The target is the bacterial UPF0102 protein AUJ75_00575: MHNTGKGRFGEAVAVRFLKKRGYSILNKNYRCRFGEMDIIAREGATLCFIEVKFRYDTRYGLPEESITPKKIFRLYKIADYYLSYNGLADISCRFDVVSIMKNEKGLLDIKVIKEAF

The starting nanobody, numbered sequentially along its chain, is: QVQLQESGGGLVQPGGSLRLSCAASGSIFDVRATGWYRQAPGKQREPVAISPDKYGTLYAEPVKGRFTISRDNAQNKVYLQMNSLKPEDTAVYYCWLLPKGTNRWSWGQGTQVTVSS

Backbone model:
């Protein structure tokens, strides 16, 4: 099963950016029976479940990808499954978002939103 | 360190109702999310209801319209009202908190709910 080039590109950009910011990448495109988590990484002692959002500049009203309540519920399911499967209890973990926006000049503006939800 | 204690479980007939209560020790008023998970015998633990601080409350599909999460921040309590109970709702129910800042997922000890004729 192949993803679109845009999806893979956004995840690759996010991984590179996170590494430069001191994150240790544990999984990319983690899959389980409840769905998929884009990136699982560690920042210091904190396990981070990371969703990557890729969007174009919205100055001209282009749709912006958002994390729906339904997706948030699914991400909590996936996170708990990951923790249980790996025997990880009583650790710091949070949900982060990497927001990638391609501006009108074609440059990427990358942000990490910690504790996004 | 927050401790969570569930109560209100028990044996109930199909179609009946139960109200689960979760008391938090300590004075934690501000959380990223709170909710209820359940684990049926031989099954993976799964979220039933999640109430994030920035998003609307989410329910698992099998319980929508039957279960309602609520909380009393002044008393540090979280509730789960369960109506129209079915045998497939039989499980140990766990209260859960995700505190801001520390991000250490906190779990209660669990309370048994058994729905049987």

All structures here are computed, and every statement about binding is a prediction from a modelled interface, not a measurement.

The first mutant, A33->V + Y59->D, alters two nanobody residues that only graze the target, A33 at Y76 and Y59 at F73. It is expected to reduce affinity sharply, so the starting design remains the running best. No reliable pose emerges, and the effects of the added bulk and the new charge cannot be separated.

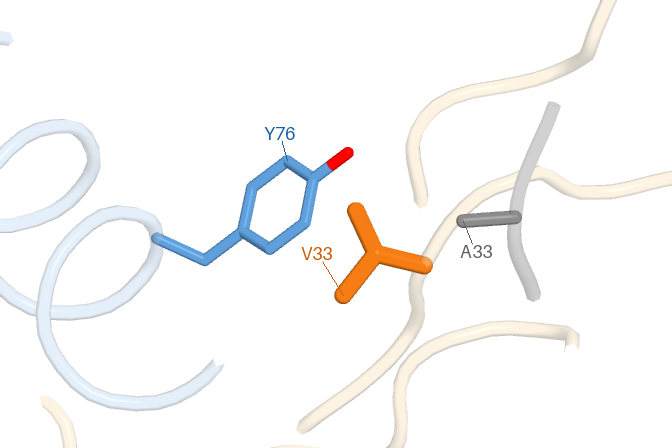
A33->V beside target Y76, with the old side chain gray, the new one orange and target residues blue. Only one of the repeated predictions is pictured each time, with dashes for its possible hydrogen bonds; a bond that most other predictions lack is treated as absent in the text.

In R32->V + Y59->F + R104->P, the lightly engaged Y59 changes along with two arginines: R32 in CDR1, which lies against target E115 and F117, and R104 in CDR3. These form salt bridges to target E115 and D90, respectively. Affinity is expected to fall. Both bridges disappear, as does the backbone hydrogen bond from binder N103 to target C93, perhaps because proline distorts the loop.

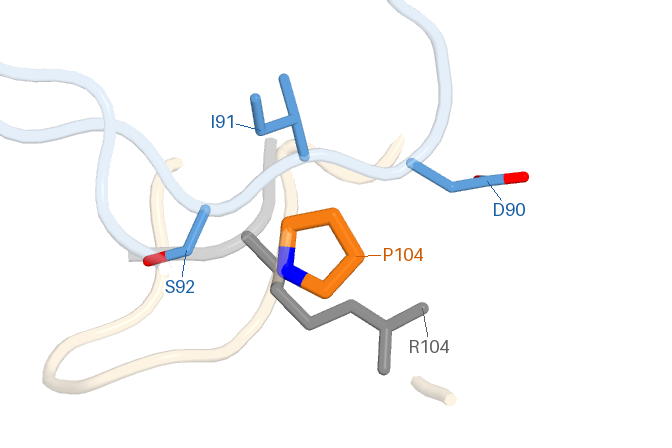
R104->P with target D90, I91 and S92.

P52->V + Y59->I + R104->H combines a CDR2 proline that has no steady contact with Y59, near target F73, and the partner of target D90. A large reduction in affinity is expected. V52 reaches target F73 and Y76, but I59 loses touch and H104 replaces the salt bridge with a hydrogen bond. Binder T102 also releases target S92, so weaker anchoring of CDR3 may contribute.

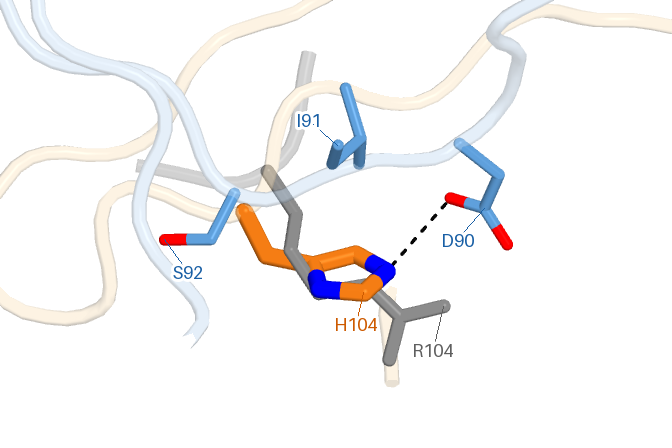
R104->H with target D90, I91 and S92.

Y59->L + W96->F changes Y59 together with a CDR3 tryptophan resting on target Y76, and is expected to reduce affinity. Both new residues keep the old contacts, but binder W105 slips off target L83. The smaller ring at 96 may support the packing against this helix less well.

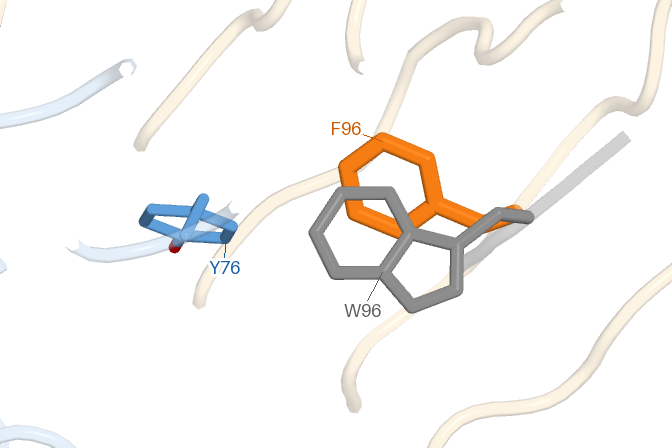
W96->F with target Y76.

The mutant R32->Y + L58->G + G101->Q touches three sites: R32 pairs with target E115, L58 covers target P69, I72 and F73, and the backbone of G101 hydrogen-bonds to E115. The expected result is reduced affinity. Y32 still bonds to E115, but G58 hardly reaches F73, and binder positions 101 and 102 lose their backbone hydrogen bonds. Any of these losses could matter.

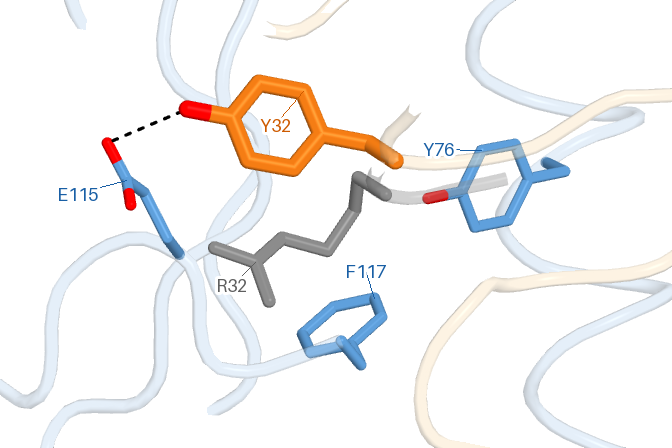
R32->Y with target Y76, E115 and F117.

N103->L replaces a CDR3 residue that packs against target C93, R94 and E115 and pairs backbone to backbone with C93. This single mutation is expected to reduce affinity greatly. The model finds no dependable pose, which suggests that a bulky hydrophobic side chain fits poorly where the loop meets the target strand.

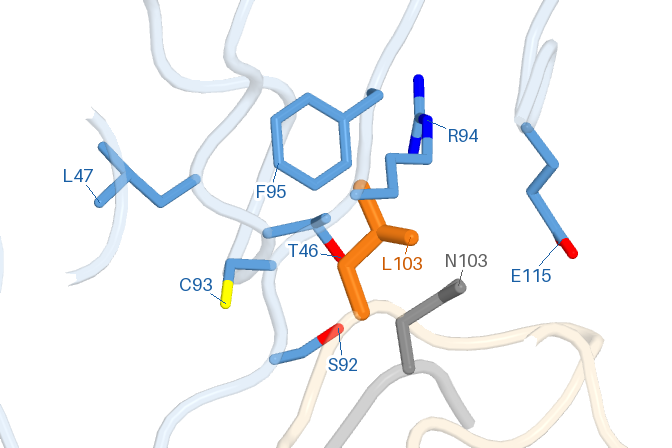
N103->L laid onto the earlier pose, with target S92, C93, R94, F95 and E115.

R32->Q + N103->D changes the partners of target E115 and C93 together. Affinity is expected to stay about the same, and the running best stands. Q32 hydrogen-bonds to the backbone of target F95, while the backbone of D103 bonds to target S92 instead of C93. The new polar contacts may offset those lost.

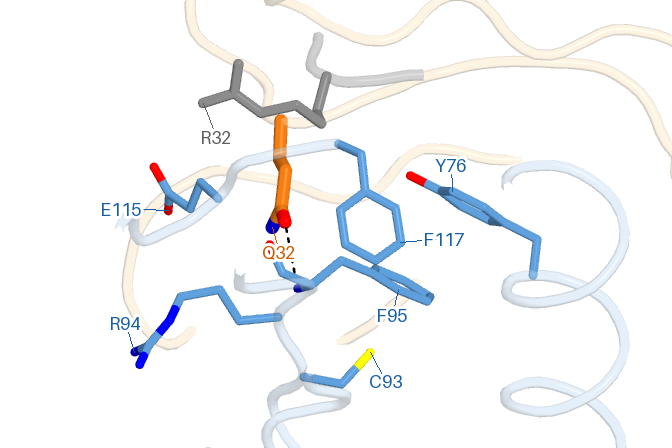
R32->Q with target R94, F95, E115 and F117.

Y55->D replaces a CDR2 ring lying on target I72 and F117. A steep drop in affinity is expected, and no credible pose remains. A short, charged side chain is probably a poor substitute on this hydrophobic patch.

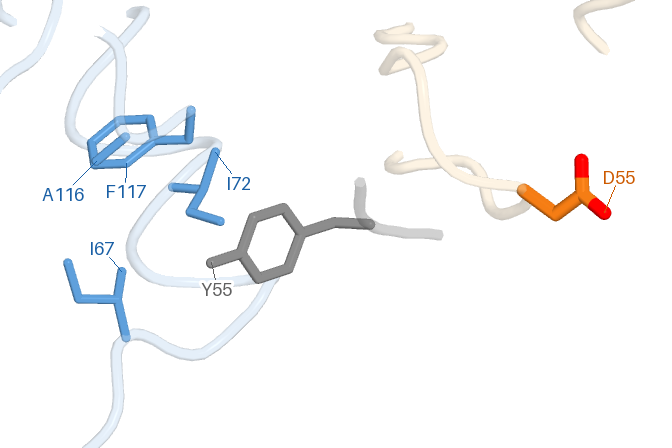
Y55->D laid onto the earlier pose, with target I67, I72, A116 and F117.

L58->A + R104->K shortens the leucine over target P69, I72 and F73 and exchanges the base paired with target D90. The mutant is expected to enhance affinity and becomes the running best. A58 retains P69 and F73, while K104 keeps the salt bridge and also packs against D90. Binder R32 gains a hydrogen bond to the backbone of target E115. Both sites may fit more comfortably, though neither mutation is tested alone.

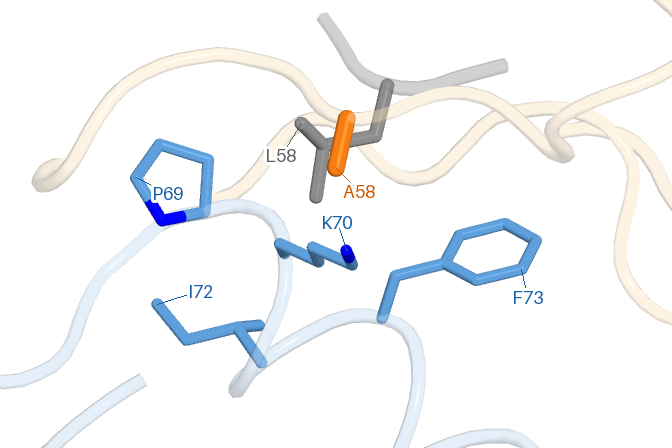
L58->A with target P69, K70, I72 and F73.

On this background, N103->G removes the side chain that touches target C93, R94 and E115. Enhanced affinity is expected, and the mutation is carried forward. The backbone bond to C93 survives, binder L98 reaches target F95, and binder Y55 bonds to the backbone of target A116. Glycine may let the loop settle against the strand, consistent with the result for leucine.

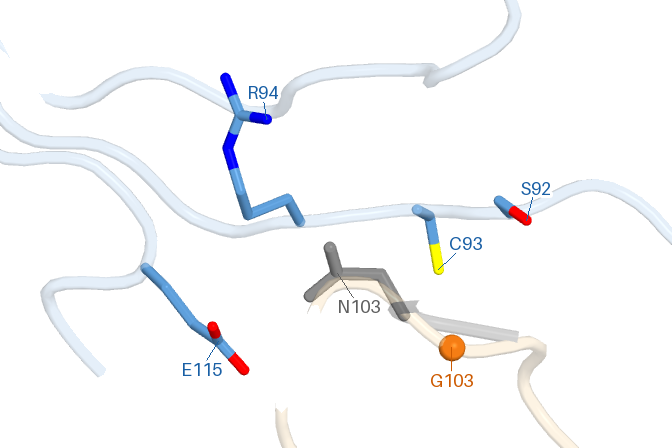
N103->G with target S92, C93, R94 and E115.

Y59->D + G103->S + K104->S alters the residue skimming target F73 and the CDR3 links to target C93 and D90. It is expected to reduce affinity substantially. The serines keep neither the backbone bond nor the salt bridge, and binder W105 leaves target D80 and L83. A loosened CDR3 is a plausible cause, although D59 may share responsibility.

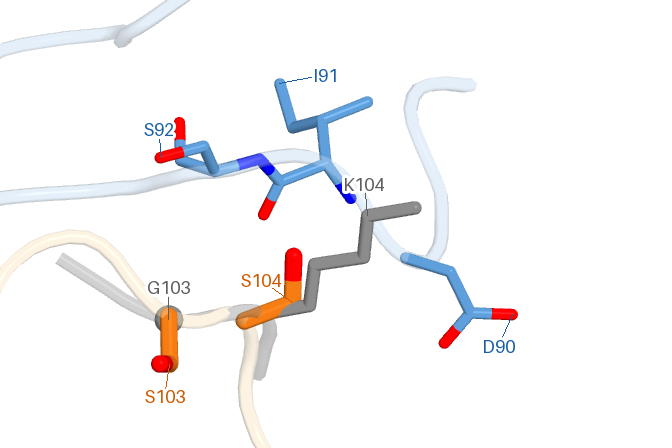
G103->S + K104->S with target D90, I91 and S92.

In R32->Y + K100->N, the arginine bound to target E115 and F117 changes alongside a CDR3 lysine that just brushes E115. Affinity is expected to fall markedly. Both new residues pack against E115, but binder G103 and Y55 lose their hydrogen bonds to target C93 and A116. The larger ring, now reaching target R94 and F95, may displace CDR3.

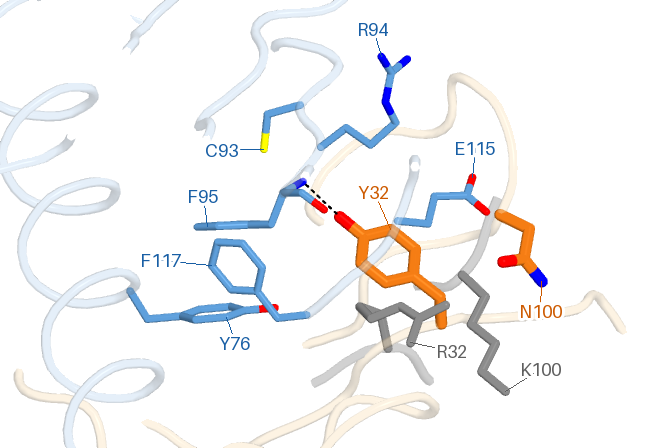
R32->Y + K100->N with target C93, R94, F95, E115 and F117.

R32->V alone probes the same packing, hydrogen bond and salt bridge. It is expected to leave affinity essentially unchanged and is not kept. Valine still contacts target E115 and F117 without the polar bonds, so the charge at this position appears dispensable.

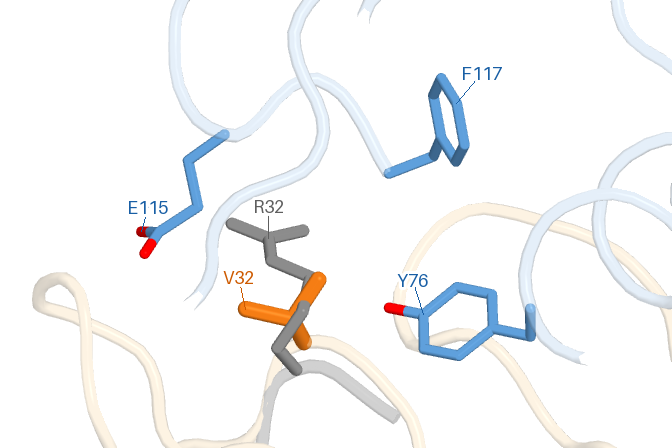
R32->V with target Y76, E115 and F117.

G56->L + K100->D + G103->Y changes residues with faint contacts to target P69 and E115, plus the glycine bonded to target C93. A severe reduction in affinity is expected. With no trustworthy pose the cause is uncertain, but tyrosine may crowd the strand, as leucine seemed to, and aspartate may repel E115.

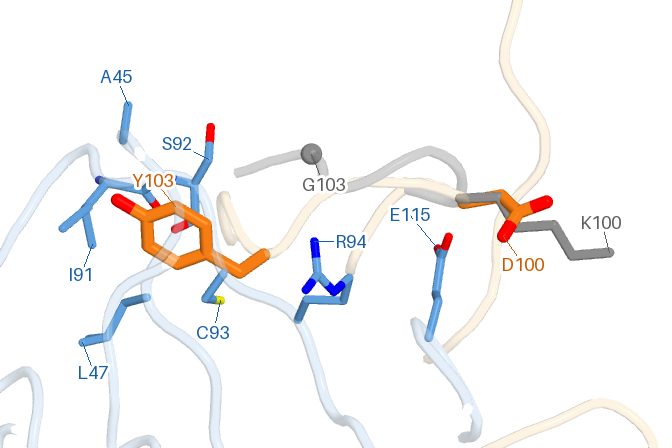
K100->D + G103->Y laid onto the earlier pose, with target S92, C93, R94 and E115.

I28->L + K54->G + P99->S involves two residues without steady target contacts and a proline that grazes target E115. This mutant is expected to enhance affinity, making it the running best. The new residues add no contacts, and binder R32 even loses its polar bonds to E115. The contacts do not explain the gain, which might come from altered loop shape.

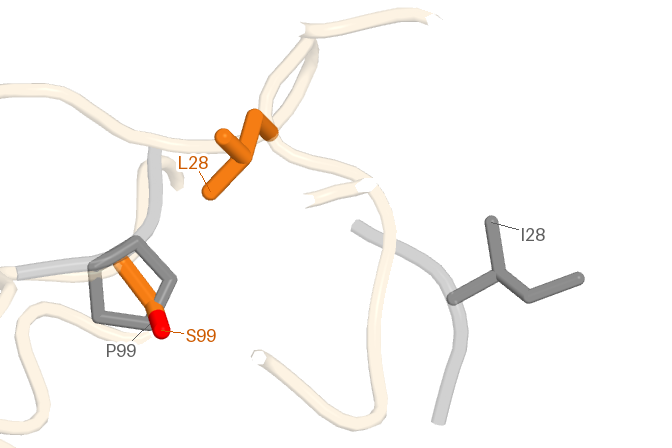
I28->L + P99->S, with no target residue close enough to be drawn.

Y55->L + Y59->F + K100->T replaces the tyrosine that now covers target I67, I72 and F117 and bonds to A116, along with light contacts to target F73 and E115. Affinity is expected to decline steeply, so the running best is retained. L55 holds I72 and F117 but loses I67 and the hydrogen bond. Together with the aspartate result, this suggests that hydrophobicity alone may not replace tyrosine.

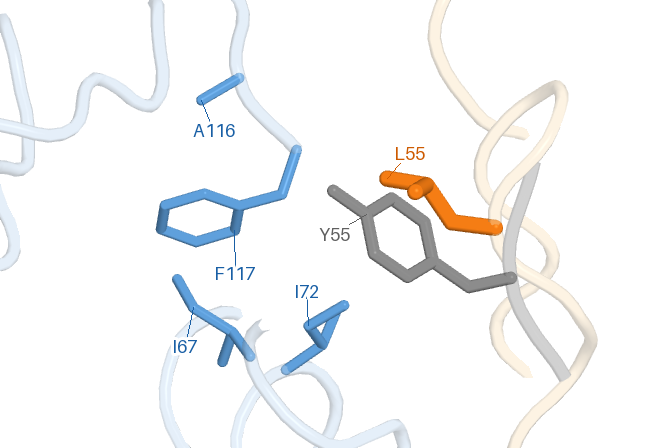
Y55->L with target I67, I72, A116 and F117.

The best design overall carries I28->L + K54->G + L58->A + P99->S + N103->G + R104->K. It has a confidently modelled interface and is expected to enhance affinity greatly over the start: QVQLQESGGGLVQPGGSLRLSCAASGSLFDVRATGWYRQAPGKQREPVAISPDGYGTAYAEPVKGRFTISRDNAQNKVYLQMNSLKPEDTAVYYCWLLSKGTGKWSWGQGTQVTVSS

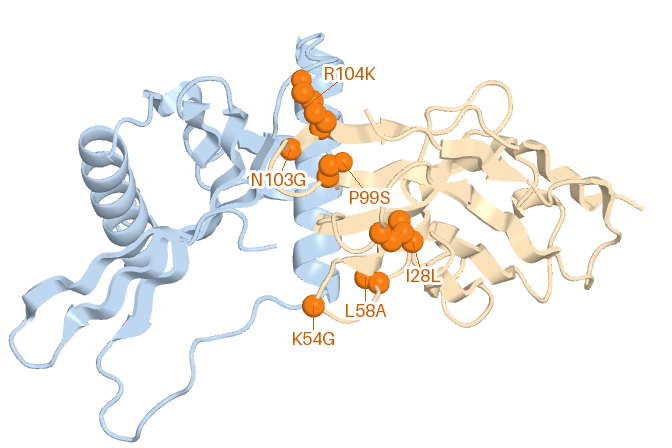
The final complex, with the target pale blue, the binder pale orange and the mutated side chains as orange spheres.

For this target, the predictions favor hydrophobic cover of the helical face. Binder P47, I50 and A58 meet target F73, while binder I50, W96, L98 and W105 surround target Y76. Framework Y37 and R45 supply polar partners for target D80, although these, like several of the packing residues, are never varied. Position 55 is best served by tyrosine, which spans target I67, I72 and F117 and bonds to A116. CDR3 does best with backbone bonds to target S92, C93 and E115, glycine at 103, and a positive side chain at 104 facing target D90. Position 32 tolerates valine and needs no salt bridge.

The predictions argue against bulky hydrophobic residues at 103 and an acid at 55. With less certainty, since these changes always come with others, they also disfavor tyrosine at 32, a smaller ring at 96, loss of the charge at 104 and replacement of Y59, which has little contact with the target yet is changed only in mutants expected to reduce affinity.